# Side-chain swaps in a minibinder against the ATP synthase epsilon chain

The starting design is an 88-residue helical minibinder, modeled against a bacterial ATP synthase epsilon chain.

Target sequence: MANLFPFEVHTPYRRFFSDEVEAIALTLIDGEAAVYANHSAFTAPVCACALRIKGKDGTWKTAFTAEGVLEVKNHKTVLMSDAAEWPEEIDYERAKAAKERAEKTLAQGGMKFETDNASSSFKRAAVRMKVREIGNSQKNT

Starting binder sequence: DDEELYRELQQIRTRIFRIAVSGGSEDSVAEVKRLAREALEIAERSGIGPRDFREVRSILSWAKYMGVELSERERRLLEKVEEAERRQ

The binder's first helix lays Phe17, Arg18, Ala20 and Val21 across target strands bearing Val69, Glu71 and Met80. Its third helix sets Ser61, Trp62 and Tyr65 against the target's Pro12 loop, while binder Arg13, Ser58 and Trp62 make polar contacts with target Asp82. At the edges, binder residues including Tyr6 and Ile48 meet target Phe113, and the fourth helix reaches target Tyr13 and Arg94.

All complexes are computed models, and the binding outcomes drawn from them are predictions rather than measurements. Each variant is compared with the parent sequence, the best design up to that point.

## Valine 21 to aspartate

This swap is evaluated for its effect on target binding, and the prediction is strongly unfavorable. Valine packs on target Val69, Glu71 and Met80. Aspartate forms salt bridges with target Lys73 and Lys76, but loses that packing and brings its negative charge close to Glu71. Repulsion and the cost of shielding a charge from water probably outweigh the new pairings.

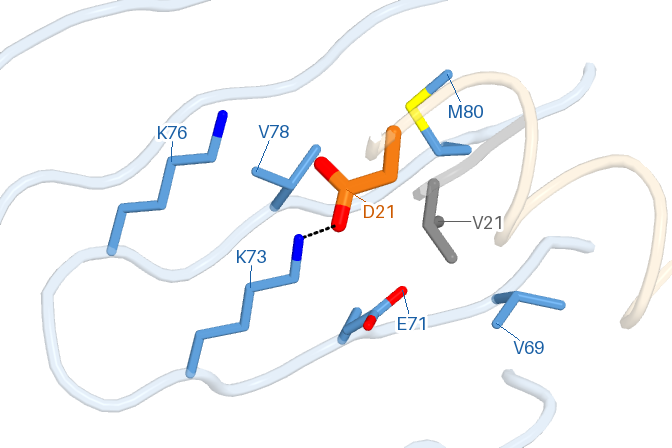
Valine 21 to aspartate near target Val69, Glu71, Lys73, Lys76 and Met80, with the old side chain gray, the new one orange and target residues blue. Throughout, dashed lines are the polar contacts of just the one model drawn; the text follows the consensus of the predictions, so the two can differ.

## Phenylalanine 17 to tryptophan

The complex with this variant is predicted to be tighter than with the parent sequence. Both rings pack on target Glu67, Gly68, Val69 and Asp82, but tryptophan also hydrogen-bonds to Asp82. Its ring NH likely explains the gain, supplying a donor that phenylalanine lacks without sacrificing a flat packing surface. This variant becomes the parent sequence.

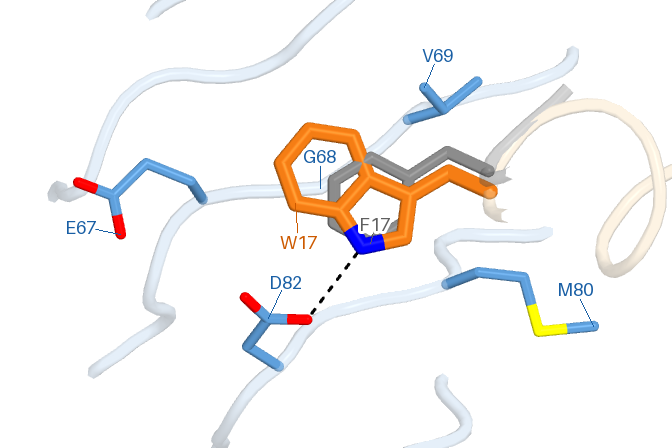
Phenylalanine 17 to tryptophan beside target Glu67, Gly68, Val69 and Asp82.

## Glutamine 88 to leucine

Predicted binding after this swap remains comparable. The terminal glutamine only grazes target Arg94 and Arg101. The leucine variant hydrogen-bonds to Arg101 through its backbone, a contact that needs no particular side chain. The parent sequence stays.

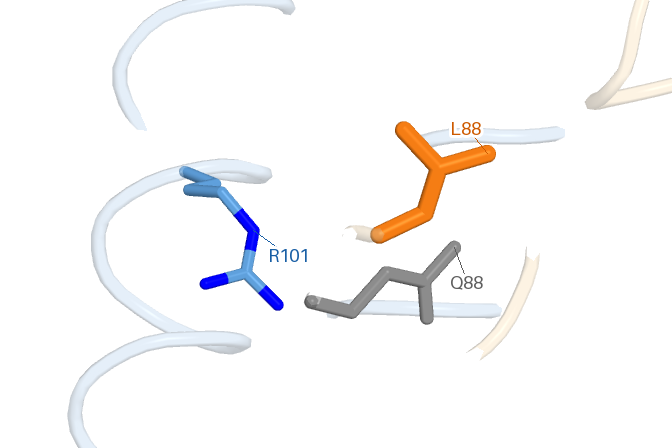
Glutamine 88 to leucine beside target Arg101.

## Arginine 18 to glutamine, valine 21 to alanine, isoleucine 48 to phenylalanine and glutamate 82 to aspartate

These swaps spare the predicted affinity and are not retained. Binder Gln18 and Ala21 cover less of the target strands, Phe48 leaves target Phe113, and binder residue 82 stays marginal. New polar contacts, including a salt bridge from binder Arg51 to target Asp116, may offset the lost packing.

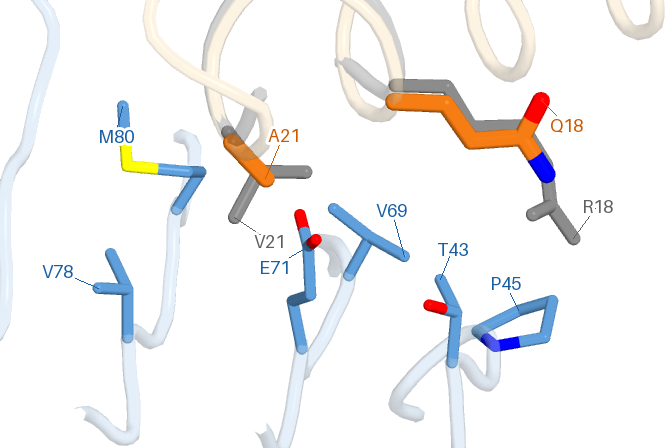
Valine 21 to alanine and arginine 18 to glutamine near target Thr43, Val69, Glu71 and Met80.

## Aspartate 1 to serine, tryptophan 17 to arginine, isoleucine 48 to alanine and arginine 51 to alanine

With these swaps, the modeled interaction is severely undermined. Binder Arg17 forms a salt bridge with target Asp82 and a hydrogen bond to the Glu67 backbone, but gives up the ring's packing. Ala48 loses target Phe113, while binder positions 1 and 51 have little contact either way. Losing the ring is a plausible cause, although it is not isolated.

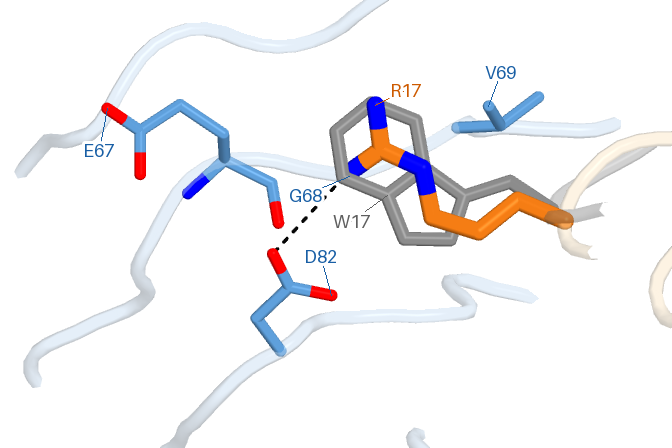
Tryptophan 17 to arginine beside target Glu67, Gly68, Val69 and Asp82.

## Arginine 86 to tyrosine

The predicted effect of this swap on binding is neutral. Either side chain merely brushes target Arg94, which suggests that the position is too peripheral for charge or a ring to matter much. The parent sequence is kept.

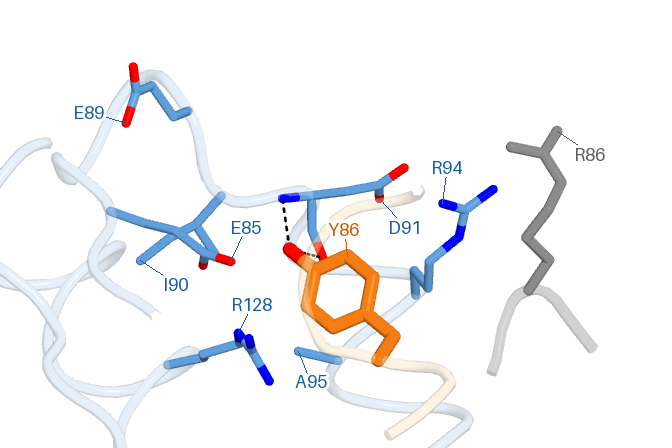
Arginine 86 to tyrosine near target Asp91, Arg94 and Arg128, with the old binder laid onto the new pose.

## Glutamate 82 to alanine

This variant is expected to bind about as tightly as the parent sequence, which stays. The binder's glutamate has only a faint contact with target Tyr13, so alanine appears to give up little by losing it.

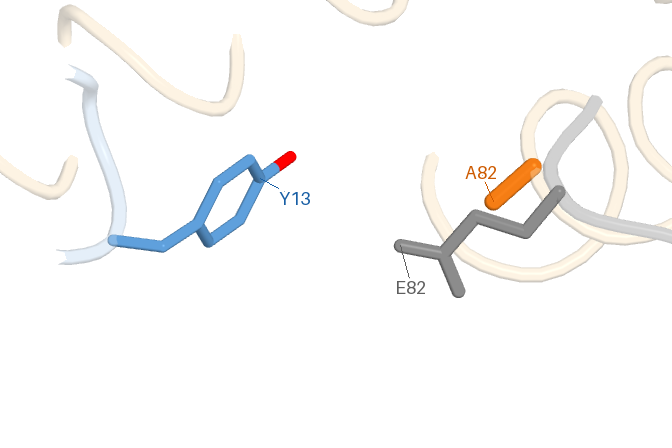
Binder glutamate 82 to alanine near target Tyr13.

## Tryptophan 17 to lysine, alanine 20 to tyrosine, serine 61 to valine and glutamine 88 to tryptophan

Predicted binding deteriorates sharply after these swaps. The variant has no reliable placement on the target, so its contacts cannot be read. Lysine removes the ring that covers target Gly68 and Val69, and tyrosine might crowd target Met80, but neither explanation can be confirmed.

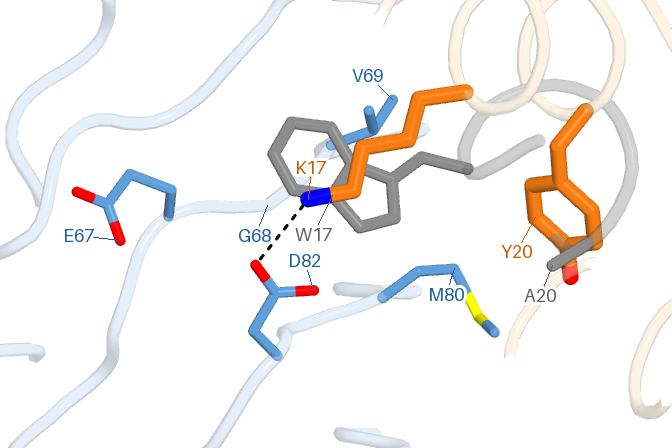
Tryptophan 17 to lysine and alanine 20 to tyrosine near target Gly68, Val69, Met80 and Asp82.

## Aspartate 2 to proline, arginine 15 to glutamine, isoleucine 48 to valine and serine 61 to alanine

This set leaves the computed affinity about level and is not adopted. Binder Pro2 adds packing on target Met111, Val48 keeps target Phe113, and position 15 remains outside the interface. Ala61 rests on target Pro12 and Tyr13 as serine does, suggesting that the hydroxyl is dispensable.

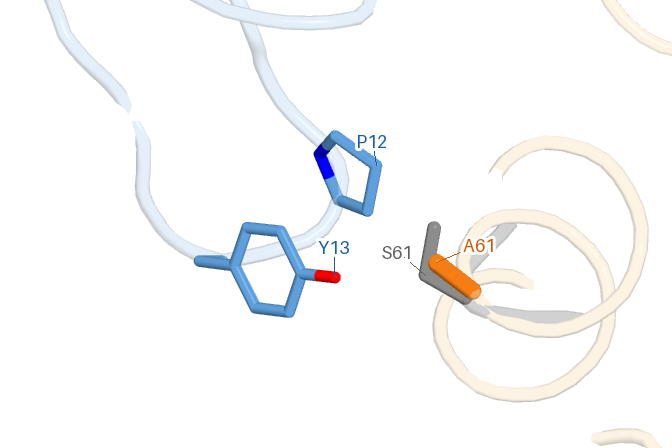
Serine 61 to alanine beside target Pro12 and Tyr13.

## Tryptophan 17 to threonine, isoleucine 48 to serine and arginine 51 to glutamate

These swaps weaken the predicted interaction. Binder Thr17 packs on target Gly68, Val69 and Met80, but loses Glu67 and the hydrogen bond to Asp82. Ser48 and Glu51 make no lasting contact. Threonine seems too short to replace the ring, though the other swaps may contribute.

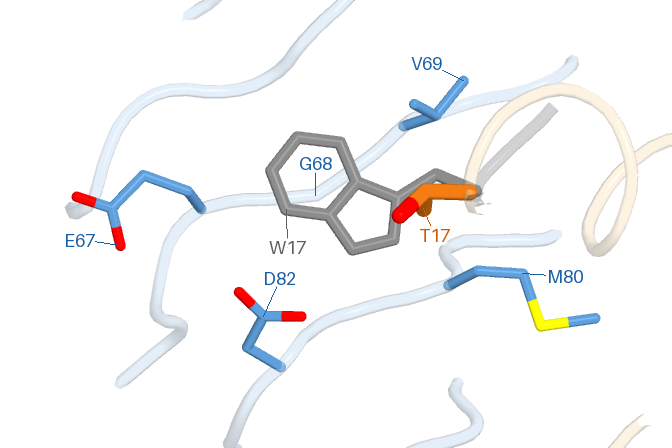
Tryptophan 17 to threonine near target Glu67, Gly68, Val69, Met80 and Asp82.

## Tyrosine 6 to asparagine

The computed assessment of this swap is neutral. Asparagine keeps tyrosine's contact with target Phe113 and adds a hydrogen bond to target Asn117. Neighboring binder residues gain and lose contacts, suggesting that this edge can settle in several equivalent ways. The parent sequence stands.

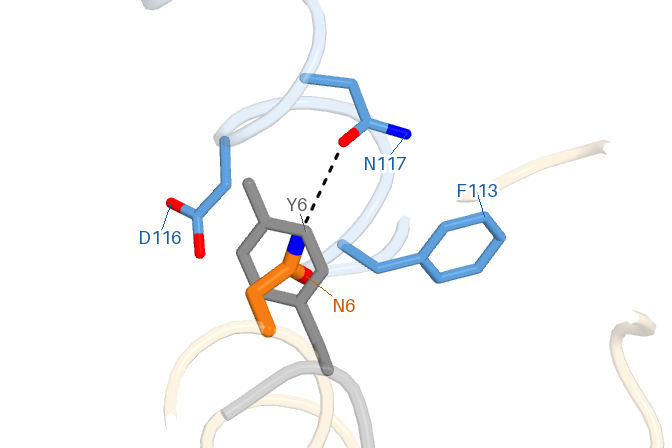
Tyrosine 6 to asparagine near target Phe113, Asp116 and Asn117.

## Isoleucine 48 to tyrosine

The modeled complex is about as tight as that of the parent sequence, which is retained. Tyrosine loses isoleucine's contact with target Phe113, and binder Tyr6 also disengages. Binder Pro50 instead packs on target Phe113 and Asn117, perhaps compensating.

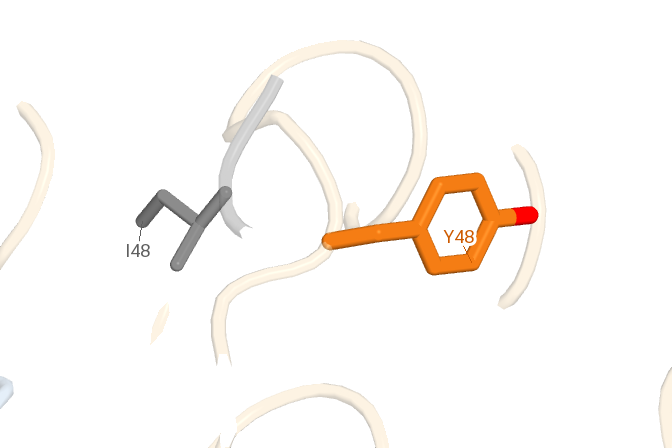
Isoleucine 48 to tyrosine, with the old binder laid onto the new pose and no target residue near enough to draw.

## Glutamate 3 to aspartate, isoleucine 48 to valine and serine 61 to alanine

Binding is predicted to remain comparable, and these swaps are not kept. The shorter binder Asp3 still touches target Lys112 but loses the hydrogen bond to its backbone, which appears expendable. Val48 stays on target Phe113 and Ala61 on target Pro12.

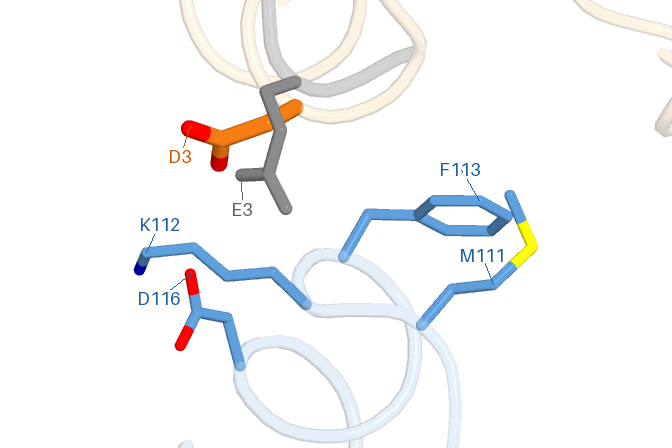
Glutamate 3 to aspartate near target Lys112, Phe113 and Asp116.

## Arginine 18 to leucine, valine 21 to alanine, serine 22 to arginine and tyrosine 65 to alanine

Together these swaps boost the predicted affinity, and the variant becomes the parent sequence. Where binder Ser22 scarcely reaches target Glu71, arginine packs against it and forms a salt bridge, despite the like charge of nearby target Lys73. Leu18 offers target Val69 a nonpolar partner, while the smaller Ala21 and Ala65 still touch target Met80 and Pro12, respectively. The salt bridge may help, but no swap can be credited alone.

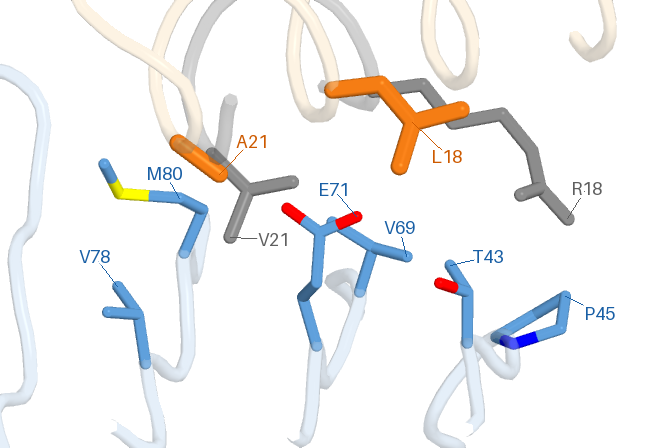
Valine 21 to alanine and arginine 18 to leucine near target Thr43, Val69, Glu71 and Met80.

## Alanine 21 to phenylalanine, serine 61 to leucine, alanine 65 to tryptophan and arginine 86 to aspartate

The modeled interaction is undermined by this combination. Binder Phe21 spreads onto target Val69, Glu71 and Val78, Trp65 reaches target Met80, and Asp86 pairs with target Arg94. Leu61 keeps serine's partners. However, binder Arg22 loses its packing on Glu71. The added bulk may disturb the fit, as the contacts alone do not explain the decline.

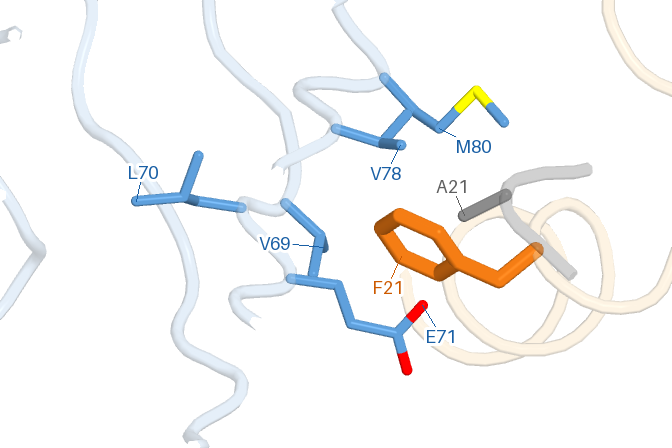
Alanine 21 to phenylalanine beside target Val69, Glu71, Val78 and Met80.

## Glutamate 3 to glutamine, arginine 13 to tyrosine, phenylalanine 53 to leucine and arginine 86 to glutamine

For this combination, the binding prediction is highly unfavorable. Tyrosine at binder position 13 loses arginine's salt bridge with target Asp82, and Gln3 loosens from target Lys112. Binder positions 53 and 86 have little or no contact either way. The lost salt bridge is the leading suspect, but it is not tested separately.

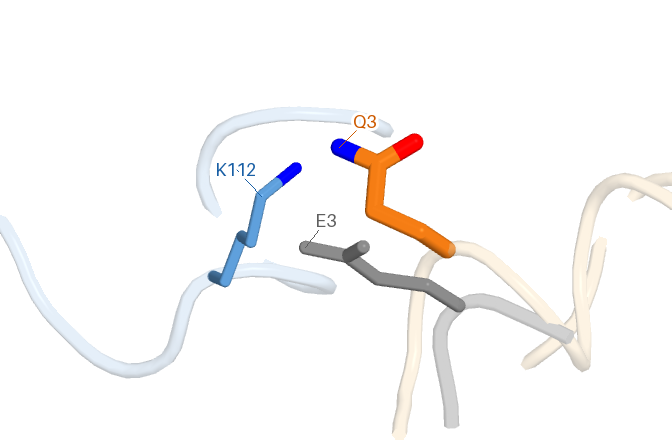
Glutamate 3 to glutamine near target Lys112, with the old binder laid onto the new pose.

## Arginine 51 to alanine, aspartate 52 to threonine and tryptophan 62 to phenylalanine

This variant is predicted to bind more tightly and replaces the parent sequence. Binder Ala51 newly packs on target Phe113, while Thr52 makes no persistent contact. Phe62 keeps target Thr11 and Pro12 and gains Ser81, but gives up His10, Met80 and the hydrogen bond to Asp82. Binder Arg54 now pairs with target Glu67, and Arg57 packs on target Tyr13. The swaps may jointly seat the third helix better.

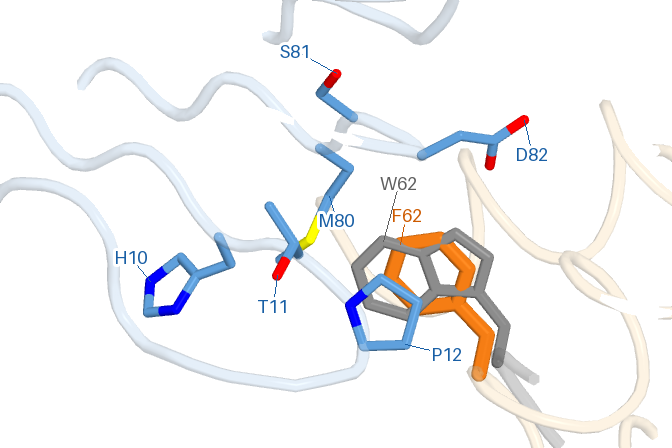
Tryptophan 62 to phenylalanine near target Thr11, Pro12, Met80, Ser81 and Asp82.

## Arginine 22 to glutamate, alanine 51 to valine, phenylalanine 62 to leucine and arginine 86 to isoleucine

Computed binding falls steeply after these swaps, and no dependable bound arrangement emerges. Binder Glu22 would face the like charge of target Glu71, and Leu62 removes the ring against target Pro12. Either could be responsible, but there are no reliable contacts to judge by.

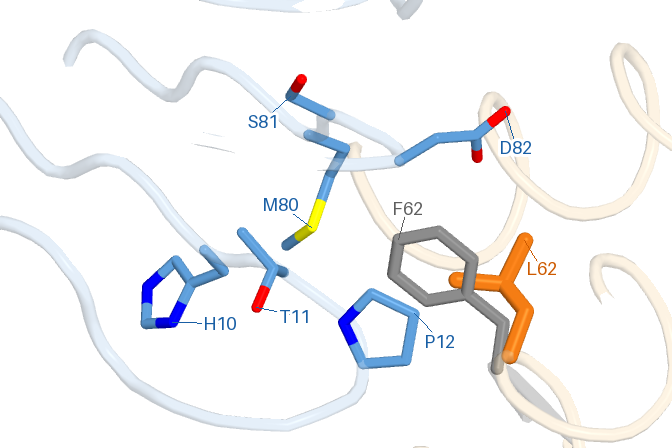
Phenylalanine 62 to leucine near target Thr11, Pro12 and Ser81, with the variant laid onto the earlier design's pose.

## Alanine 21 to methionine, phenylalanine 62 to tyrosine, alanine 65 to valine and glutamate 82 to isoleucine

These swaps compromise the predicted affinity. Binder Met21 covers more of the target strands, and Tyr62 hydrogen-bonds to the backbone of target Ser81. However, Val65 draws away from target Pro12, and binder Ile82 and Arg57 lose contact with target Tyr13. Larger side chains may shift the binder enough to loosen its hold on this loop.

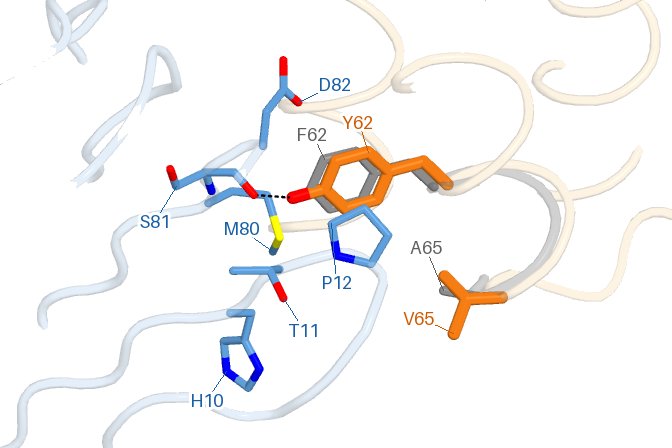
Phenylalanine 62 to tyrosine and alanine 65 to valine near target Thr11, Pro12, Met80 and Ser81.

## The resulting design

The best design carries Trp17, Leu18, Ala21, Arg22, Ala51, Thr52, Phe62 and Ala65. It is predicted to bind far better than the starting design, and its interface is modeled with confidence.

Final binder sequence: DDEELYRELQQIRTRIWLIAARGGSEDSVAEVKRLAREALEIAERSGIGPATFREVRSILSFAKAMGVELSERERRLLEKVEEAERRQ

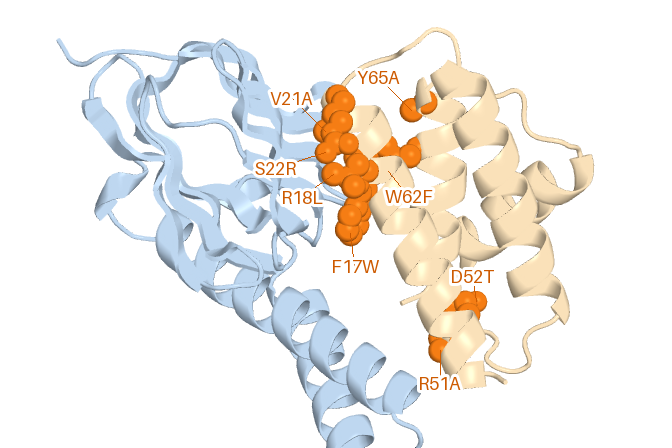
The whole final complex, with the target pale blue, the binder pale orange and side chains that differ from the start as orange spheres.

## What the target favors

The predictions favor nonpolar packing on target Val69, Met80 and Pro12, combined with polar partners for the target's acidic residues. The clearest preference is tryptophan at binder position 17, covering target Gly68 and Val69 while hydrogen-bonding to Asp82. Evidence from combined swaps also supports arginines at binder positions 13 and 22, facing target Asp82 and Glu71, with leucine at 18, phenylalanine at 62 and small side chains at 21 and 65.

The predictions argue against aspartate at binder position 21 and, less directly, against bulk there, glutamate at 22 or loss of the ring at 17. The edge around target Phe113 accepts varied side chains, and single swaps at binder positions 82, 86 and 88 change little. Fit at the center of the interface appears to matter more than added contacts at its rim.